Minibinder design against a Saprospiraceae translation initiation factor

Target sequence: MEPYVPDPAELKHEKRDEKDLLTPQAKAQMKLYVSRDKKHRGGKQVTLIEGHIGPEKASIELLSKLKSMCSAGGSFKDGELIIQGDHVRKVMDYLIKSGYKQTKQKGG

Starting binder: LAHLSYETLLFLREQASQVSSRLMDEAHELRVAGAPEEEQRRTRRRVRRWFILVIRYVNAILDKERAARAAA

In silico complex, binder last:
Amino acid sequence: MEPYVPDPAELKHEKRDEKDLLTPQAKAQMKLYVSRDKKHRGGKQVTLIEGHIGPEKASIELLSKLKSMCSAGGSFKDGELIIQGDHVRKVMDYLIKSGYKQTKQKGG
Amino acid sequence: LAHLSYETLLFLREQASQVSSRLMDEAHELRVAGAPEEEQRRTRRRVRRWFILVIRYVNAILDKERAARAAA
């Protein structure tokens, strides 16, 4: 049997259960690291968020919120969110307020 | 997971959380050291696998708490 993506209609019944995939309790167990990073070494700084795990939709939604709060561009790949500019404090505050209570700043 | 006791689930959730946390430290250290991107990605994938176990244990714990409340 070849692999294939199920029909979205078949997934709707299971999606009612997906509301609990990244529960507040799971968020409280997730360790995120927030740090400053230089995109081109000596170039523009970015705020990097490492360790976000869950449905891709959840990471994309978090990215959208962070971009809006920081009025900045950003991207997501492989559990890493990147926000243009130095927004470490704002990002830290938001993540902790949002239930990611084990979020830590790495680096200076 | 439904077959495991509440106490066992709490223990396993904590152990998986600690492993995931340790791997997060390793993933960050690899990034700072400039390790090959493939090695960094592989380590991040391991963090994800262990944290998915945390999610599963959390859900099983919540199910047991819900069942205990309904039985009271």

All structures and binding outcomes here are computer predictions, not measurements.

Trial 1. With S17->D in helix 1 and R48->M in helix 2, the design is expected to be a stronger binder than the start. Binder S17 hydrogen-bonds to target Q29, whereas the new aspartate forms a salt bridge with target K31. Methionine keeps the arginine's contact with target I53 and plausibly suits that hydrophobic residue better. The pose also shifts, so neither replacement can take sole credit. This design becomes the reference, the best so far, on which subsequent trials are built and judged.

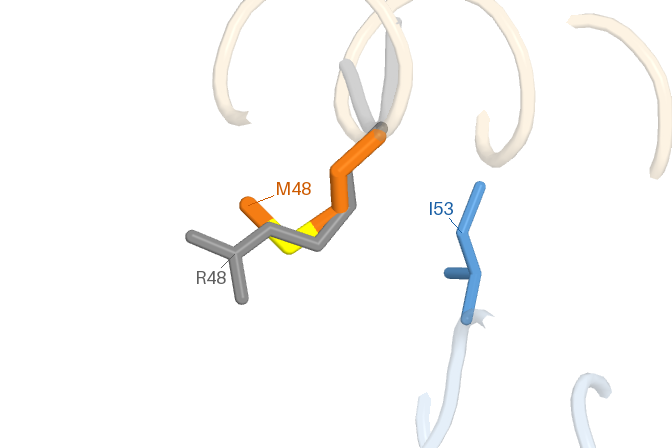
R48->M near target I53, with the old binder laid onto the new pose and the old side chain in gray, the new in orange and target residues in blue. Dashes in these pictures mark polar contacts in a single prediction; a bond that most other predictions lack is treated as absent in the text.

Trial 2. I52->V in helix 2 leaves predicted binding about the same. Valine still lies against target D17 and L21, suggesting that isoleucine's extra carbon is dispensable. The reference keeps I52.

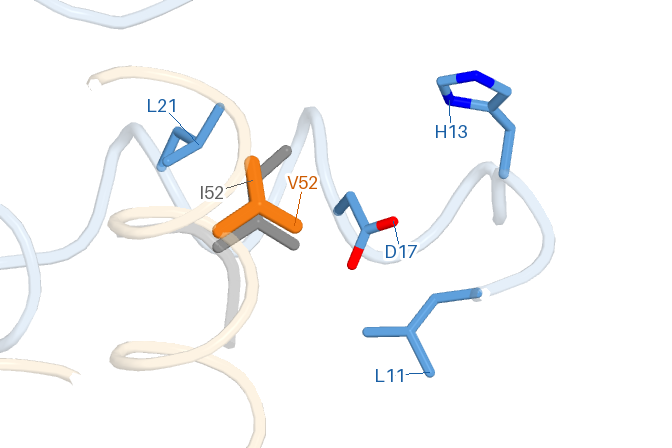
I52->V with target L11, H13, D17 and L21.

Trial 3. R22->Y in helix 1 is expected to make little difference. The arginine only grazes target E2 and the tyrosine finds no lasting partner, so there seems little to lose or gain. The reference stands.

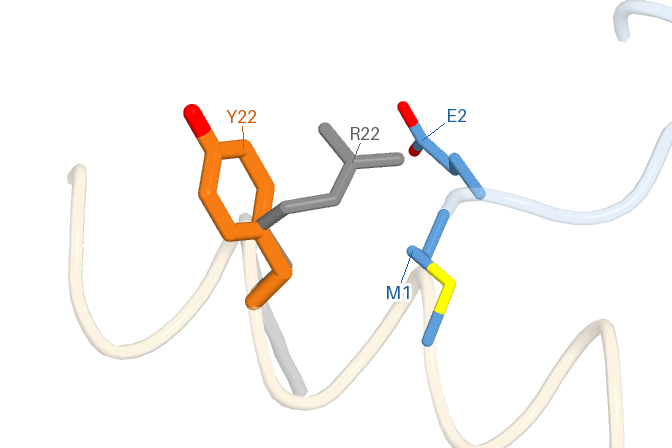
R22->Y with target M1 and E2.

Trial 4. Combining L12->G in helix 1 with V47->F in helix 2 gives what is expected to be a weaker binder. Phenylalanine rests against target G51 and I53, where valine only brushed I53. Glycine loses the leucine's faint contact with target Y4 and V5, and binder R13 loses its hydrogen bond to target Q29. Glycine may loosen the helix, or the ring may disturb the fit. Both are dropped.

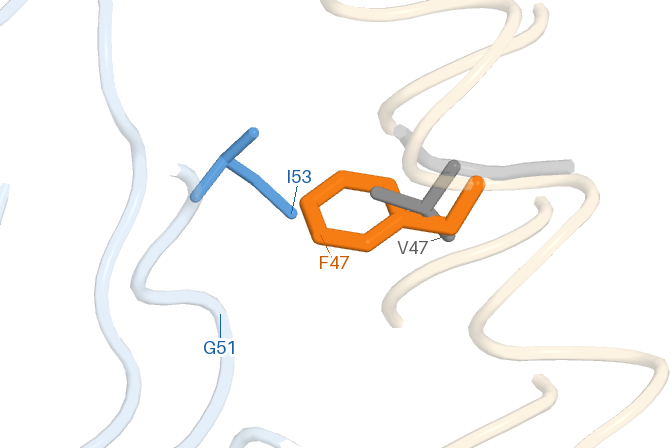
V47->F with target G51 and I53.

Trial 5. D17->G and D25->S, both in helix 1, are expected to yield a much weaker binder. They remove the aspartates that form a salt bridge with target K31 and a hydrogen bond with target Y33. The variant cannot be placed reliably, so its contacts are unknown. Lost polar pairing and a more flexible helix are both plausible causes. The reference keeps its aspartates.

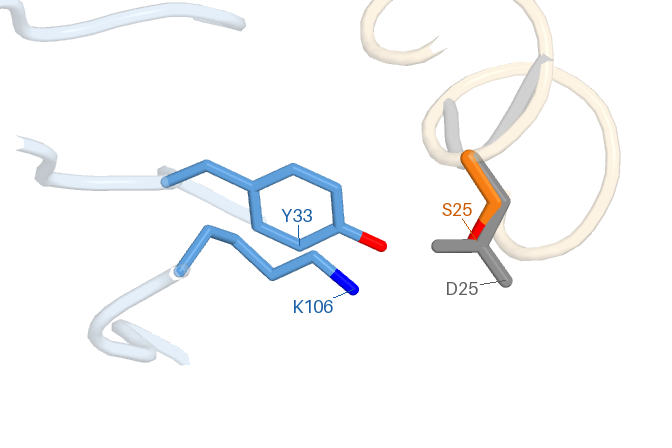
D25->S with target Y33 and K106, the variant laid onto the reference pose.

Trial 6. A much weaker binder is expected from R31->L in helix 1 with I55->T in helix 2. Binder R31 forms salt bridges with target D37 and E80 and leans on L48, while binder I55 sits against target D20, A26 and Q29. No dependable pose emerges. Leucine cannot pair with acids and threonine offers less nonpolar surface, so either could be responsible. Neither is kept.

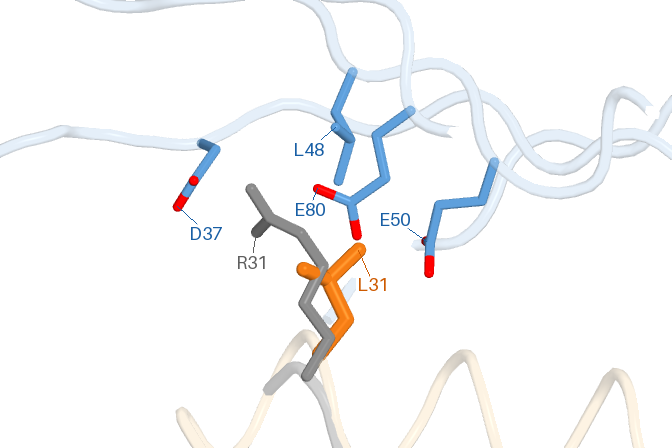
R31->L with target D37, L48, E50 and E80, the variant laid onto the reference pose.

Trial 7. With V47->Y and F51->S in helix 2, the design is expected to bind far more weakly. The tyrosine hydrogen-bonds to the backbone of target K31 and G51, which valine does not. However, binder F51 spans target L21, A26, Q29, M30 and I53, and serine retains only I53. Uncovering this largely hydrophobic patch probably outweighs the new bonds, though bulk at binder position 47 may also hurt. The reference is unchanged.

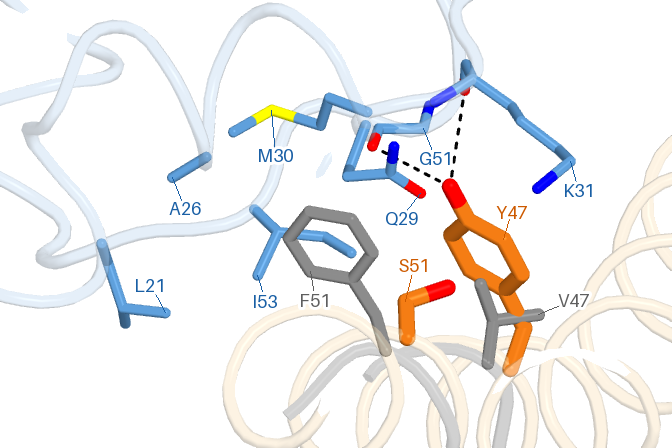
F51->S and V47->Y with target L21, A26, Q29, M30, K31, G51 and I53.

Trial 8. L53->A and R56->H in helix 2 together give a binder of similar expected strength. Alanine gives up only a glancing contact with target L11. Binder R56 forms salt bridges with target E14 and D17 and hydrogen-bonds to the K12 backbone, whereas histidine makes a hydrogen bond to target D17. The arginine's wider network appears unnecessary, but the pair is not adopted.

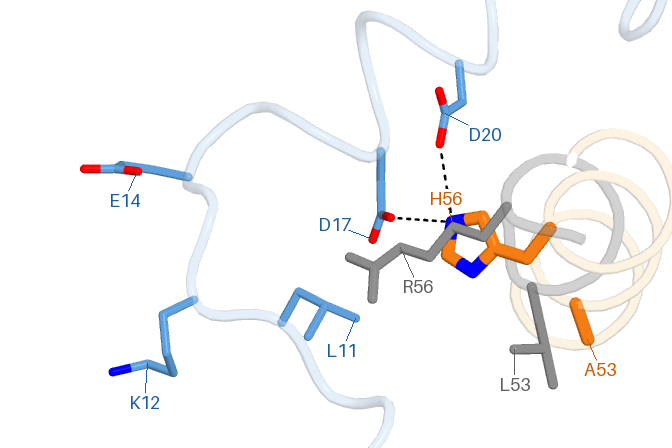
R56->H and L53->A with target L11, K12, E14, D17 and D20.

Trial 9. S20->Y in helix 1 is expected to make a stronger binder. Serine has no steady partner, but tyrosine lies against target K31 and hydrogen-bonds to its backbone. A long aromatic side chain with a hydroxyl tip seems well suited to reaching this loop residue. Binder W50 and L53 also gain contacts with target D7 and P8, respectively. This design becomes the reference.

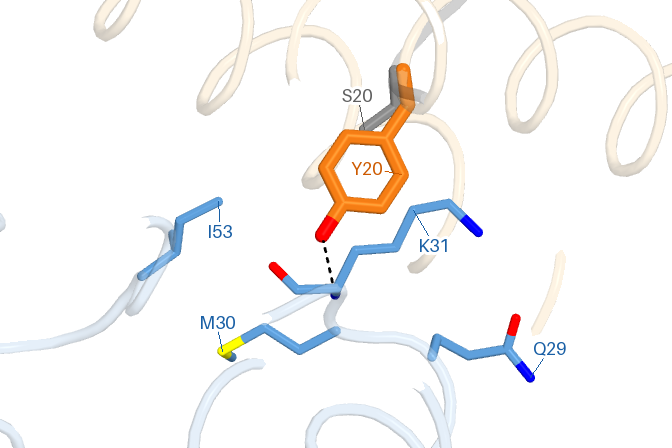
S20->Y with target Q29, M30, K31 and I53.

Trial 10. The helix 2 pair F51->E and R56->E is expected to be a far weaker binder. The pose is too uncertain to read. Judging from the reference, one glutamate brings charge to the hydrophobic patch around target M30 and I53, and the other turns a salt bridge with target D17 into likely repulsion. Their effects cannot be separated, and both are discarded.

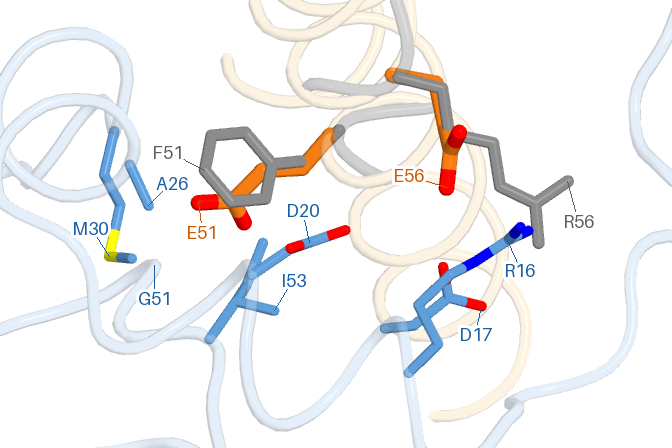
F51->E and R56->E with target R16, D17, D20, A26, M30, G51 and I53, the variant laid onto the reference pose.

Trial 11. Predicted binding holds steady with N59->Q in helix 2. Asparagine hydrogen-bonds to target D20, which the longer glutamine merely skims, so that bond probably contributes little. N59 stays.

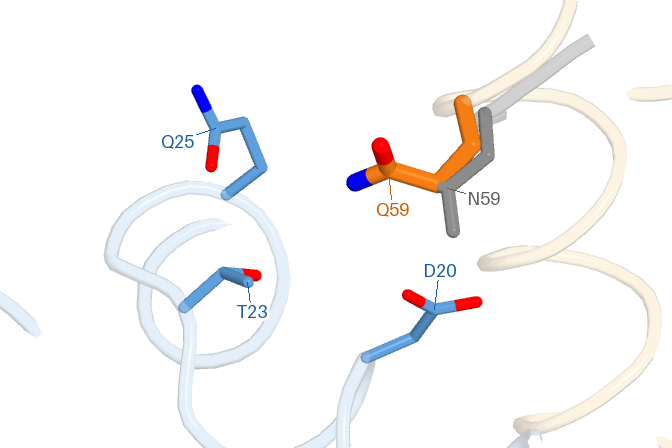
N59->Q with target D20, T23 and Q25.

Trial 12. L53->F in helix 2 is expected to be neither stronger nor weaker as a binder. The side chain trades contact with target P8 for P6. Together with the alanine in trial 8, this suggests that size matters little here. The reference retains leucine.

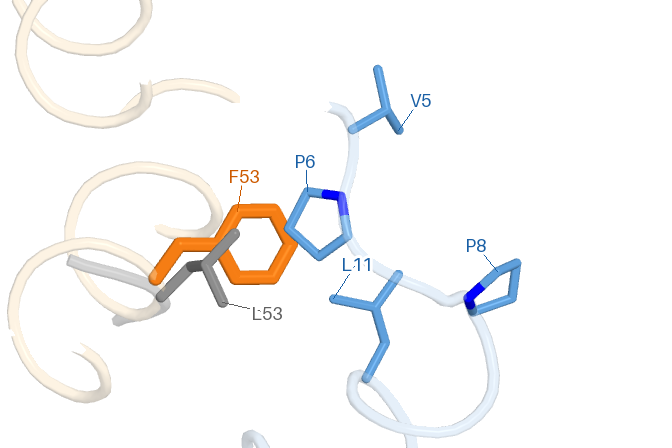
L53->F with target V5, P6, P8 and L11.

Trial 13. R31->K in helix 1 plus Q40->D in helix 2 is expected to produce a much weaker binder. The variant has no trustworthy pose. Lysine preserves the charge but lacks arginine's broad guanidinium group, which may be needed to span target D37 and E80. Binder Q40 has no lasting target contact, yet an effect of the added acid cannot be excluded. Both are rejected.

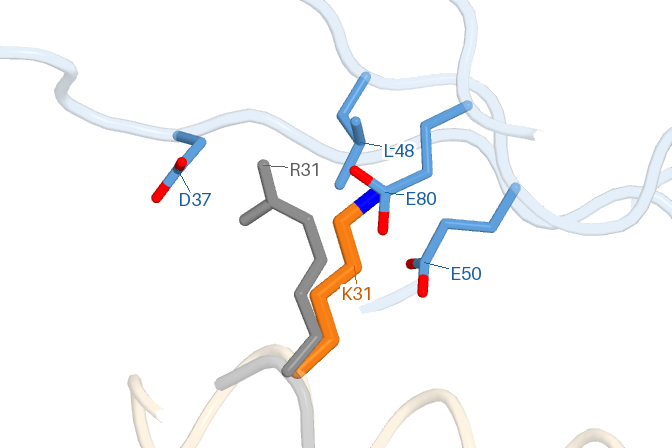
R31->K with target D37, L48, E50 and E80, the variant laid onto the reference pose.

Trial 14. Q15->R in helix 1 and W50->Y in helix 2 leave expected strength essentially unchanged. Arginine keeps the glutamine's contact with target V5 and adds P3. Tyrosine touches only P8, where tryptophan covers target V5, D7 and P8. The changes may offset each other, or this stretch may matter little. The reference stands.

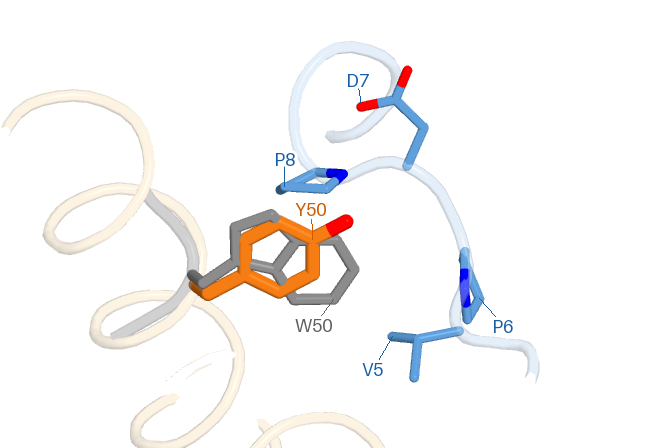
W50->Y with target V5, P6, D7 and P8.

Trial 15. For R22->N in helix 1, the expectation is an equally strong binder. Neither side chain holds a target contact, consistent with the tyrosine result in trial 3. R22 remains.

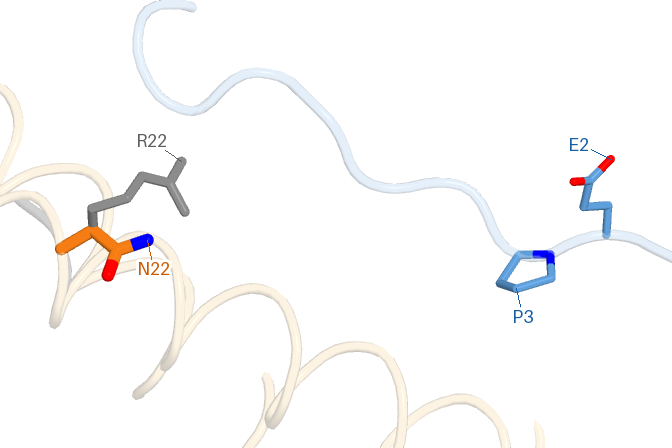
R22->N with target E2 and P3.

Trial 16. H28->V in helix 1 is expected to give a weaker binder. Valine still touches target Y33 and K106 but loses histidine's contact and hydrogen bond with target E50. Salt bridges from binder D25 to target K106 and from binder R31 to target D37 also disappear. Histidine therefore seems to support the surrounding polar network, and it stays.

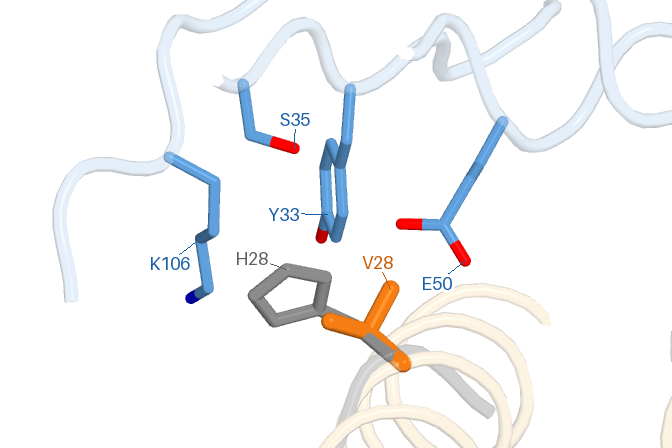
H28->V with target Y33, S35, E50 and K106.

The best design overall comes from trial 9 and carries S17->D, S20->Y and R48->M. It is expected to be a much stronger binder than the start, with a confidently modelled interface.

Final binder: LAHLSYETLLFLREQADQVYSRLMDEAHELRVAGAPEEEQRRTRRRVMRWFILVIRYVNAILDKERAARAAA

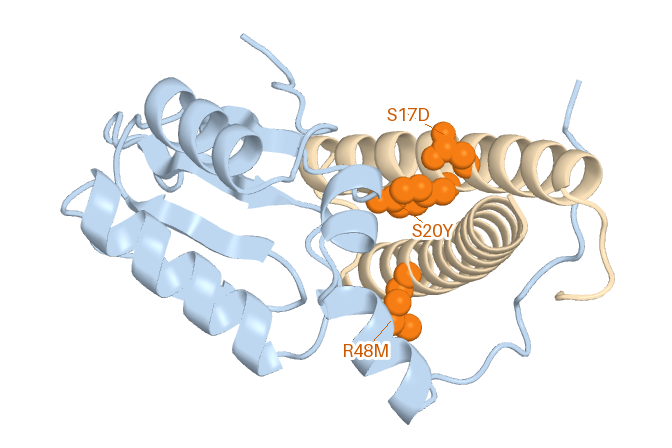
The final complex, with the target in pale blue, the binder in pale orange and side chains that differ from the start as orange spheres.

The predictions favor a polar helix 1 matched to the target's charges. Single replacements support binder Y20, an aromatic hydrogen-bonding partner for target K31, and binder H28, a polar ring beside target E50. Contacts and paired replacements also point to acids at binder positions 17 and 25, facing target K31 and K106, and arginine at binder position 31, bridging target D37 and E80.

On helix 2, the predictions favor nonpolar side chains: binder F51 over the patch around target M30, M48 against target I53, and I55 beside target A26. This evidence also comes from paired replacements. Binder positions 22, 52, 53 and 59 tolerate the alternatives tried without a predicted gain. Changes to avoid, with the same caution about pairs, are small or charged residues at binder position 51, substitutes for binder R31 or H28, an acid facing target D17, glycine in helix 1, and possibly aromatic bulk at binder position 47.